The target is a PemK/MazF family toxin from a type II toxin-antitoxin system of Faecalibaculum rodentium. The site on it combines helices, strands and loops, and offers a mix of hydrophobic and charged side chains. The starting design was a 69-residue minibinder with three helices.

Target sequence: MNKLLFHPGDIIANVNFSPVTGHEQAKIRPALIVSSADYQRLTGLCVVVPISSNTKPYPMHVPLDERTSTYGCIYAEHPRAMDLVARQAVKKEECPQDILDEVLKRVALIFPNTSYDID

Starting binder: QREERAEAAQRLAAAVILLLFDPGLSEEQKERIREEFADKAEELVEKYADPDDSDTRKILRFFRELRAR

Here is the predicted structure of the unmutated complex.
């Protein structure tokens, strides 16, 4: 059976980003794929970043615009590696390349120094 | 809290993975990221993330294979 491959720029509609341990409700959000199909073939995982309707300006957030039906900002500071095939994820649309490029730049800023505080 | 630490560990691991596969980074830059952060990311995921979660197991397998090179 062929596995579904995701590509950088794919937007997925309903991804559960939060463990439901001690939390009242799982937080399901759209997500942007930022990893390659080659990485997925190797590991079974995709790296994603969540999209939130909270569009308050913040340097690590990249807003979507009218070119997508998905609304909100991409939270580049919250990447997550997930098995999207196991989650039965379905591609909704594609993110414009310029927005994807900006997201990738922002993820790299997680490592501007020799160490990161985990928050 | 353990949940917050698990989320932070998962973010660090995902960021390391993404950057190690980023064609825009030189091999020297990737090696520095691997040397400085890969063992830390693996340690934190192992310590705080749910060991029964299949994503967690695949993440840890990736880092173990990376370390064994």
């Amino acid at each position: 059976m062929n596995k579904l491959l995701f590509h950088p720029g794919d937007i997925i509609a309903n991804v559960n980003f939060s463990p439901v341990t001690g939390h009242e409700q799982a937080k399901i959000r759209p997500a942007l794929i930022v990893s390659s199909a080659d990485y997925q073939r190797l590991t079974g995982l995709c790296v994603v970043v969540p999209i939130s309707s909270n569009t308050k300006p913040y340097p690590m957030h990249v807003p979507l615009d009218e070119r997508t039906s998905t609304y909100g900002c991409i939270y580049a500071e919250h990447p997550r590696a997930m098995d999207l095939v196991a989650r039965q994820a379905v591609k909704k649309e594609e993110c414009p390349q310029d927005i994807l490029d900006e997201v990738l730049k922002r993820v790299a800023l997680i490592f501007p120094n020799t160490s990161y505080d985990i928050d | 809290q353990r949940e917050e630490r698990a989320e932070a560990a998962q973010r660090l691991a995902a960021a390391v993975i993404l950057l190690l596969f980023d064609p825009g980074l030189s091999e020297e830059q990737k090696e520095r990221i691997r040397e400085e952060f890969a063992d830390k990311a693996e340690e934190l995921v192992e310590k705080y993330a749910d060991p029964d979660d299949s994503d967690t197991r695949k993440i840890l397998r990736f880092f173990r294979e990376l370390r064994a090179r």

All structures and all gains or losses in binding described here were computed, and none was checked by experiment. Each variant was made by mutating the current lead, the best binder up to that point, and was compared with it.

The first variant combined F37L and D55N. In helix 2, F37 rested on target F111 and S115. In helix 3, D55 touched target M82, hydrogen-bonded to the backbone of D83 and formed a salt bridge with R87. The pair was predicted to bind far worse. No reliable bound arrangement emerged. Asparagine cannot form that salt bridge, though losing the aromatic ring may also have mattered.

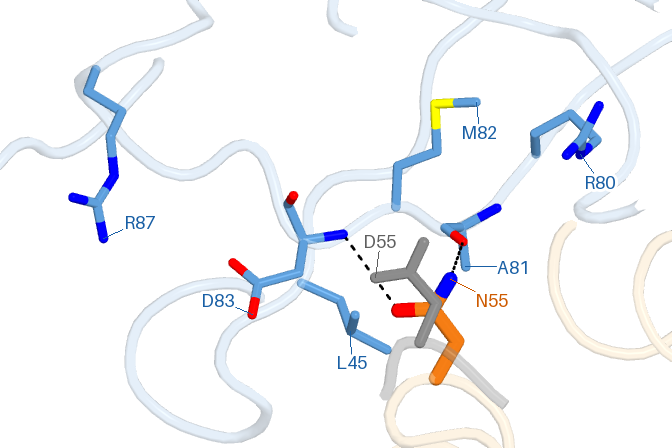
Binder mutation D55N, with the old side chain in gray, the new one in orange and target residues, including M82, D83 and R87, in blue. In every panel, a dashed line is a polar contact in that particular model; the description keeps to bonds found in a majority of the models.

Q10T and A14D changed helix 1, where Q10 grazed target P79 and R80 and A14 sat against both. This variant came out far behind in the prediction. Its placement was uncertain, but one plausible cause was a charge replacing alanine's methyl group in a spot with little access to water.

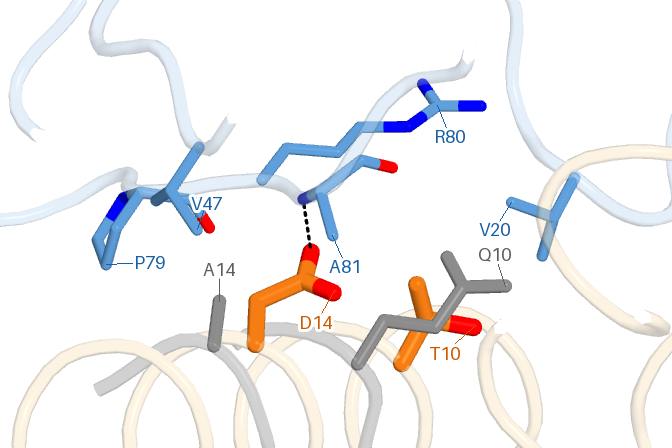
A14D and Q10T beside target V20, V47, P79, R80 and A81.

Next came E4H and D55Y. E4 had no consistent partner, while D55 engaged target M82, D83 and R87. The combination was predicted to be severely damaging, and it yielded no dependable complex. Suspicion fell mainly on the tyrosine, which is bulky and has no negative charge to offer the target's arginine.

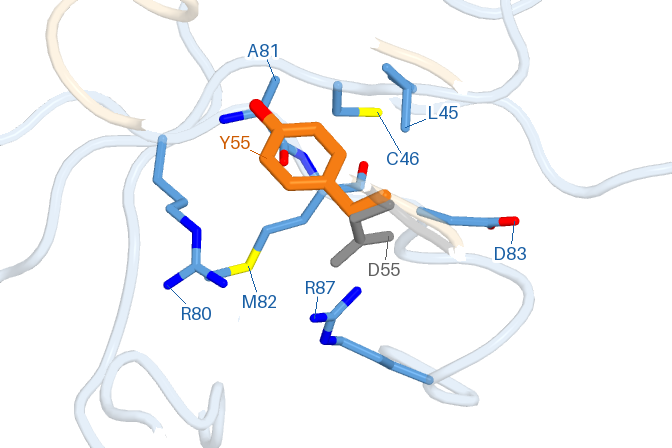
D55Y, laid onto the earlier design's pose, with target M82, D83 and R87.

I17L and F21A altered two helix 1 residues that leaned on target Y39, with I17 also reaching V47. Together they were expected to hurt binding. Both replacements still touched Y39, but L17 no longer met V47. Leucine's different branching, the missing phenyl ring or both probably loosened the hydrophobic packing.

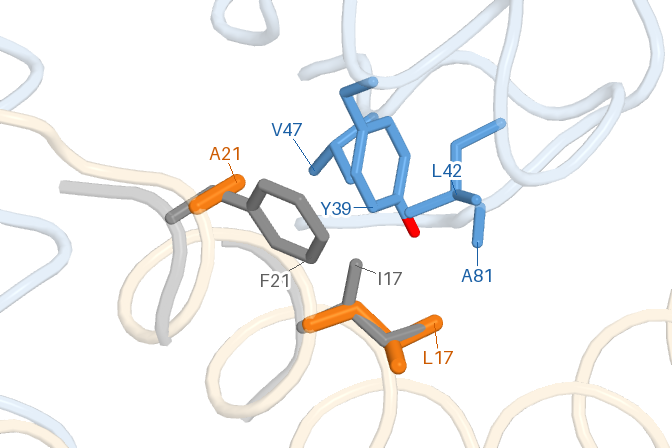
I17L and F21A with target Y39, L42, V47 and A81.

Another variant paired A14W, at the alanine facing target P79 and R80, with L44I, at a helix 2 position that made no lasting contact. It was predicted to bind much worse and could not be placed with confidence. An indole ring likely needed far more room than the alanine had occupied.

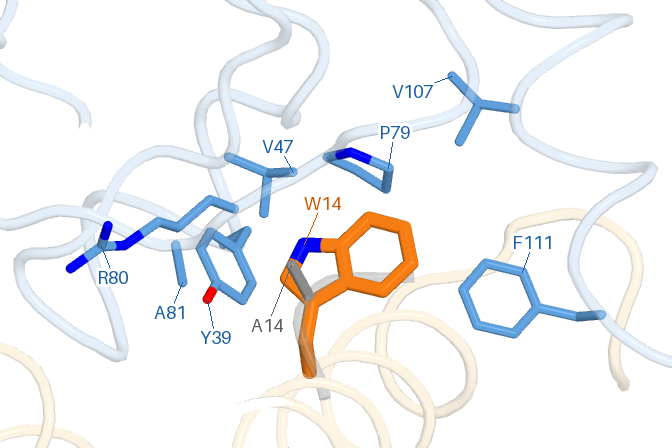
A14W among target residues including V47, P79, R80 and F111.

A14E was then tried alone, again replacing the methyl group against target P79 and R80. The prediction put it far behind, without a trustworthy binding geometry. Here the loss belonged to position 14 itself, suggesting that a longer, charged side chain did not suit such close quarters.

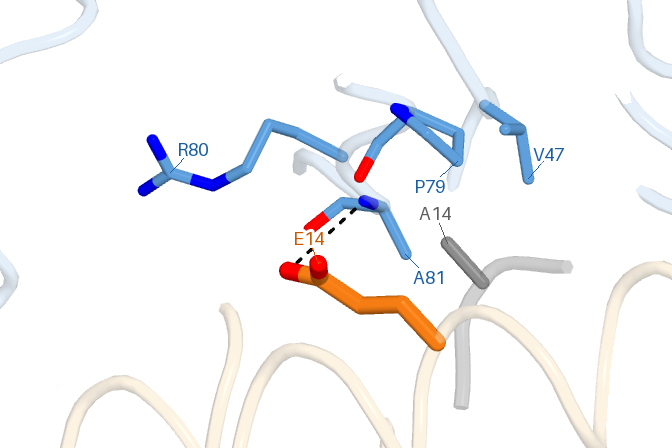
A14E with target V47, P79, R80 and A81.

R5K and A14P followed. R5 made no regular contact, and A14 lay on target P79 and R80. This variant came out behind in the prediction, though less than the earlier ones at position 14. K5 stayed free of the target, while P14 kept both contacts and added A81. Proline may have been compact enough to fit, at the price of straining the helix and removing a backbone hydrogen bond donor.

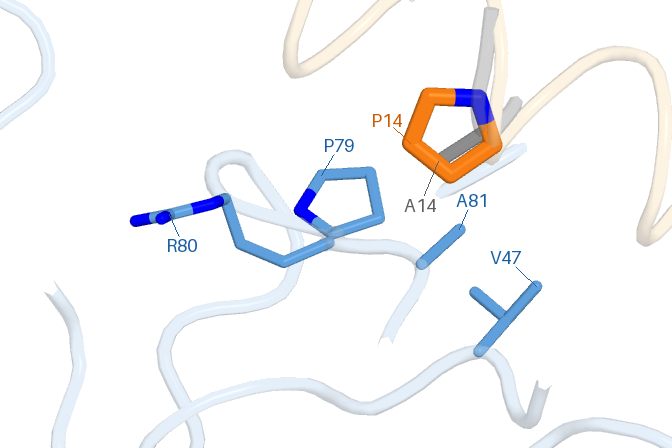
A14P next to target V47, P79, R80 and A81.

F37S and D55W replaced the ring on target F111 and S115 and the aspartate at target M82, D83 and R87. They were expected to hurt badly, and no clear bound structure was found. Once more a neutral residue stood where an acid had paired with R87, although tryptophan's bulk or serine's poor hydrophobic coverage could have contributed too.

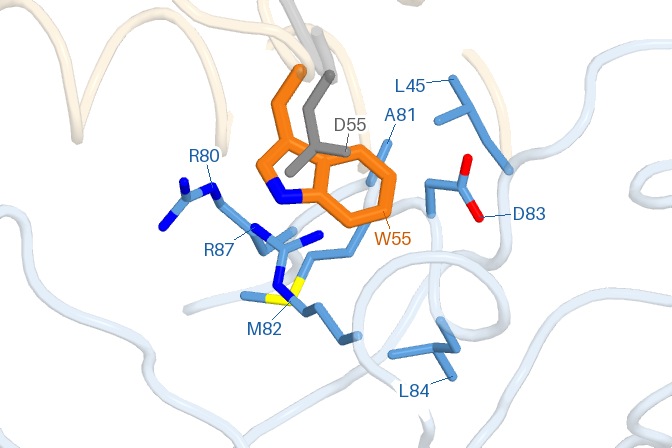
D55W, superimposed on the earlier design's pose, near target M82, D83, L84 and R87.

Q10M changed only the glutamine that brushed target P79 and R80. It was predicted to be tolerated, with no real gain, so the starting design remained the current lead. Methionine merely skimmed P79 and probably buried too little surface to benefit from being hydrophobic.

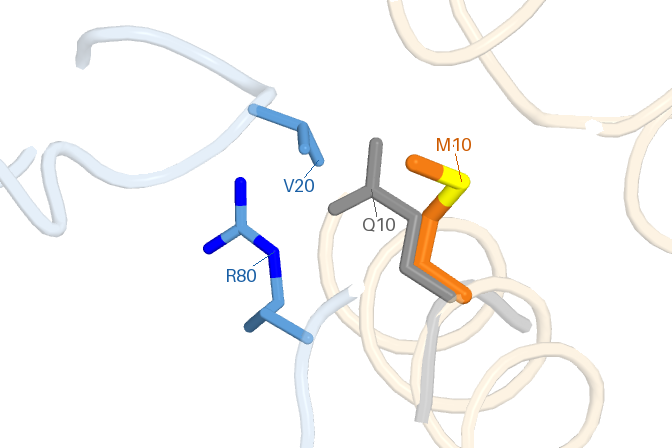
Q10M with target V20 and R80.

E36A removed a helix 2 charge that had no stable partner on the target. The variant came out about level in the prediction and was not kept. Alanine made no lasting contact either. Elsewhere, binder E3 lost its contact with target T21, which apparently counted for little.

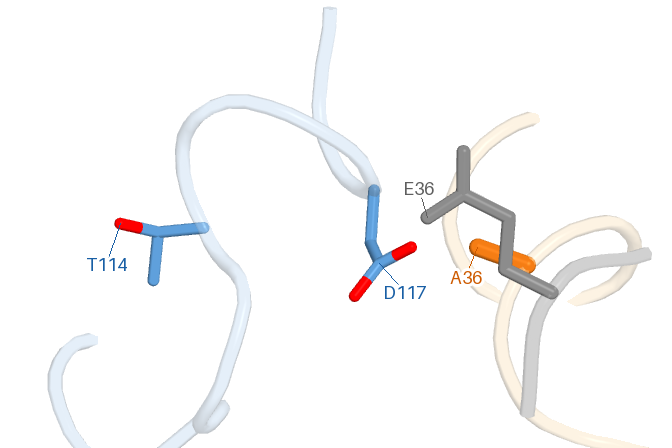
E36A with target T114 and D117.

L18V shortened a helix 1 side chain that nestled against target V34, L104 and V107. It was predicted to bind far better and became the current lead. Valine kept V34 and V107, gave up L104 and picked up V47. Other contacts shifted too: binder A14 gained target V47, binder F21 gained target D38 and binder I59 gained target L45, while binder E3 left target T21. Since new contacts appeared on two helices, the smaller hydrophobic residue may have let the whole binder settle more snugly.

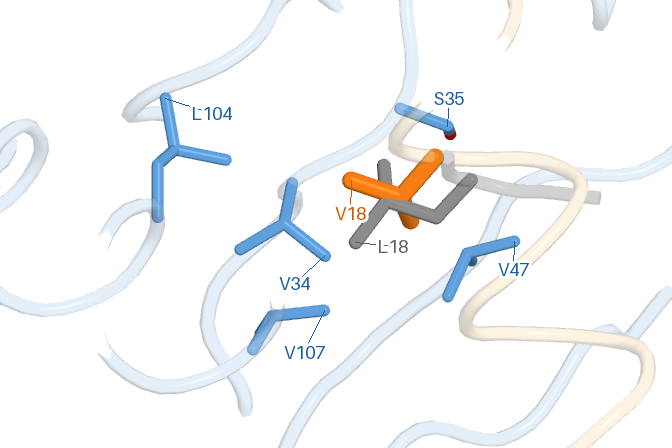
L18V among target V34, S35, V47, L104 and V107.

With V18 in place, Q10N shortened the glutamine lightly touching target P79 and R80. The mutation was expected to hurt. Asparagine retained only a faint contact with P79, and binder I59 separated from target L45. The shorter amide may have had trouble reaching R80, but these small changes did not fully explain the result.

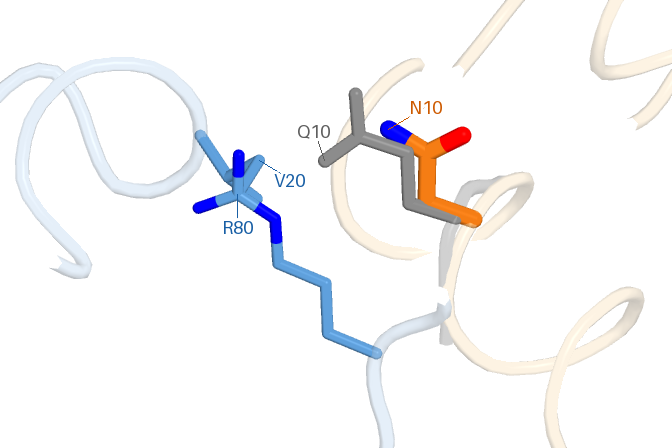
Q10N beside target V20 and R80.

R11E and D55E arrived together. In the current lead, R11 lay against target H78 and P79, and D55 still engaged target M82, D83 and R87. The pair came out ahead in the prediction, and both mutations joined V18 in the current lead.

E11 hydrogen-bonded to target H78 and packed against H78, P79 and R80. E55 preserved the aspartate's interactions and added packing against target D83. Binder Q10 gained a hydrogen bond to target R80, and binder L19 and F21 reached target V107 and S36, respectively, although binder I59 lost target L45. An acid plausibly suited the neighborhood of R80 better than arginine had, while E55 added reach without sacrificing charge. Neither mutation was tested alone, so the credit could not be divided.

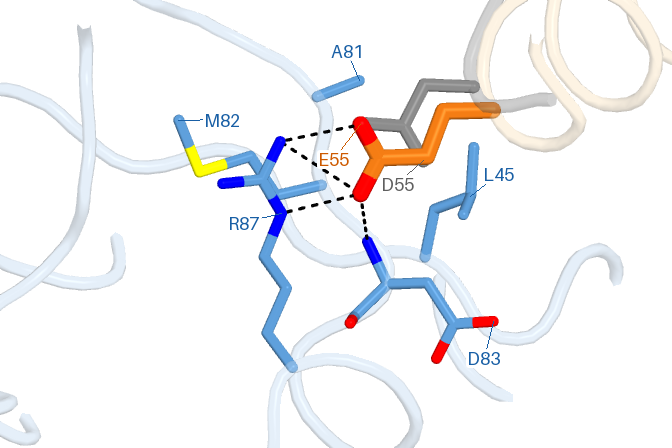
D55E with target L45, A81, M82, D83 and R87.

E11A and L19E replaced the glutamate at target H78, P79 and R80 and a leucine lying on target V107, A108 and F111. The variant was predicted to bind worse. A11 touched only P79, and E19 lost V107. Binder I33 picked up target F111, while binder F21 lost target S36. The missing hydrogen bond to H78 and the new charge on a hydrophobic patch were both likely costs.

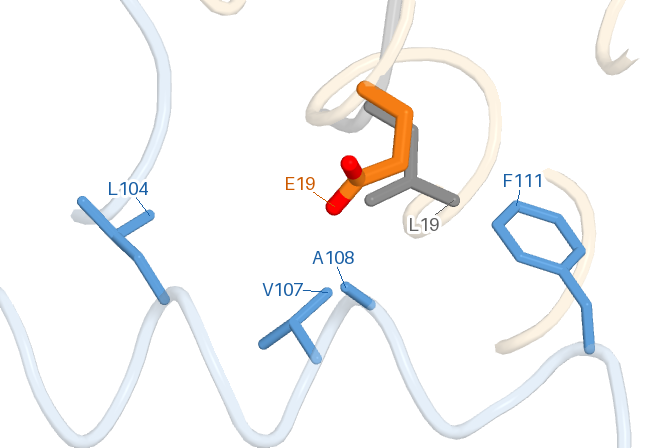
L19E with target L104, V107, A108 and F111.

E11V altered the same glutamate at target H78, P79 and R80, this time alongside K58H. In helix 3, K58 had touched target L45 and formed a salt bridge with D83. The combination was predicted to be damaging. V11 retained only P79, and H58 only L45. Each position had lost its polar interaction, and either loss could have accounted for the decline.

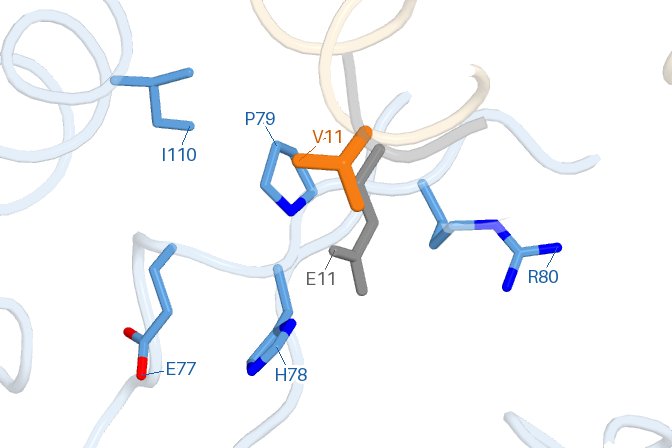
E11V near target E77, H78, P79 and R80.

In helix 2, I33V and F37W changed an isoleucine without a persistent contact and the phenylalanine resting on target F111. Predicted binding was essentially unchanged, and the current lead stayed. V33 remained unengaged and W37 still met F111, suggesting that a larger aromatic ring could do the same job.

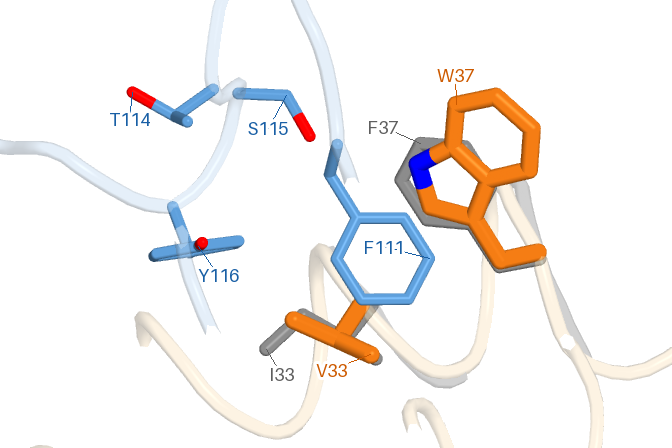
F37W and I33V with target F111, T114, S115 and Y116.

E11D and F21M changed the glutamate at target H78, P79 and R80 and the ring that now spanned target S36, D38, Y39 and L42. This variant fell far behind in the prediction. D11 kept the hydrogen bond to H78 and even formed a salt bridge with R80, but lost the glutamate's packing. M21 reached only D38 and Y39. The added charge pair apparently could not make up for poorer packing at one or both positions.

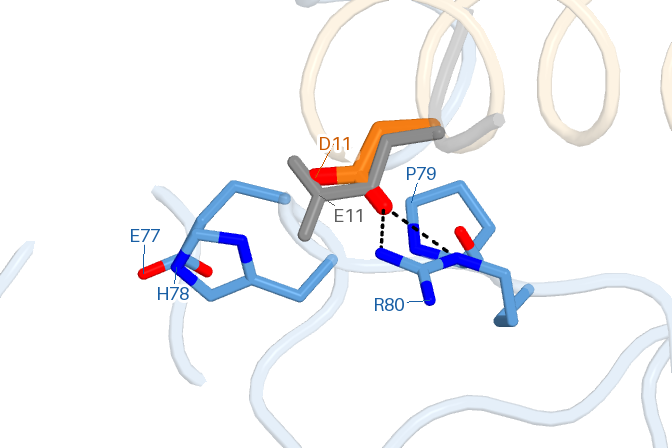
E11D with target E77, H78, P79 and R80.

F62W enlarged a helix 3 ring that lay against target Y39 and T43. It was predicted to be tolerated without improving binding, and was not carried forward. Tryptophan touched the same residues, so its extra surface seemed to find nothing more to grip.

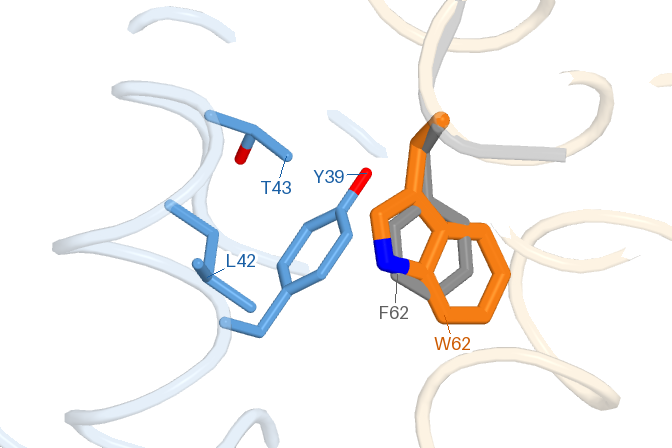
F62W beside target Y39, L42 and T43.

A14I and F21Y enlarged the alanine against target V47, P79 and R80 and added a hydroxyl to the ring on target S36, D38, Y39 and L42. The variant was predicted to bind far worse, with no convincing placement on the target. Crowding by isoleucine would fit the other results at position 14, though the tyrosine could not be ruled out.

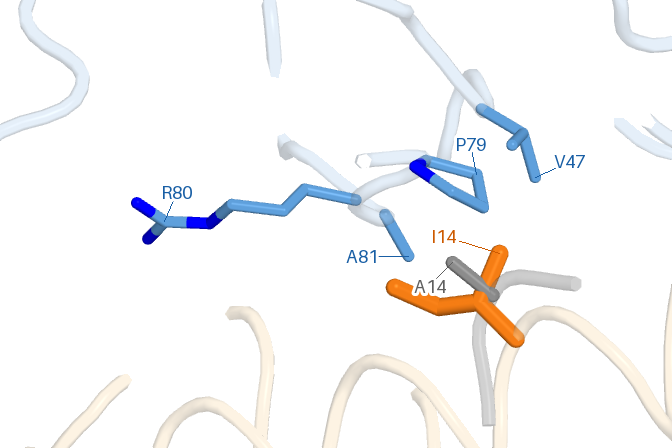
A14I with target V47, P79, R80 and A81.

The best design overall carried L18V, R11E and D55E. It was predicted to bind far better than the starting binder, and its interface was modelled with confidence.

Final binder: QREERAEAAQELAAAVIVLLFDPGLSEEQKERIREEFADKAEELVEKYADPDDSETRKILRFFRELRAR

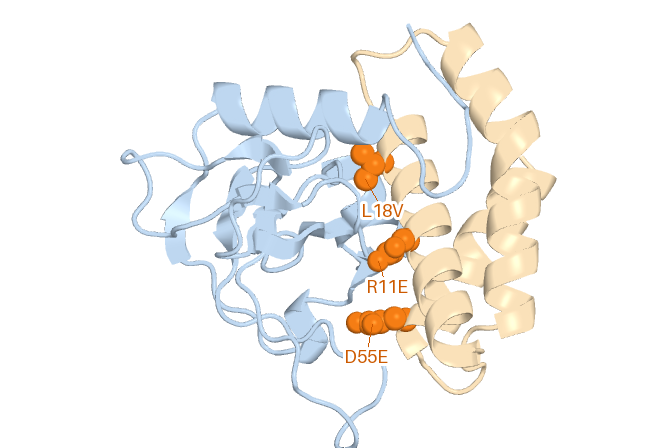
The final complex, with the target in pale blue, the binder in pale orange and the side chains changed by R11E, L18V and D55E as orange spheres.

For this target, the predictions favored a closely fitted hydrophobic face on binder helix 1. That meant a small alanine at position 14 against target V47, P79 and R80, and valine over leucine at position 18 against target V34, V47 and V107. Binder I17, F21 and F62 gathered around target Y39, while binder A15, L19 and F37 covered target F111. Tryptophan was tolerated at positions 37 and 62 but brought no predicted advantage.

Around that core, the favored design placed glutamine at position 10 and glutamate at 11 to hydrogen-bond with target R80 and H78, glutamate at 55 to meet target R87 and the D83 backbone, and lysine at 58 to pair with target D83. The predictions argued against bulk, charge or proline at position 14 and against asparagine at 10. On the weaker evidence of paired mutations alone, they also discouraged removing the acid at 55, shortening E11, putting a charge at 19, and replacing I17, F21 or K58.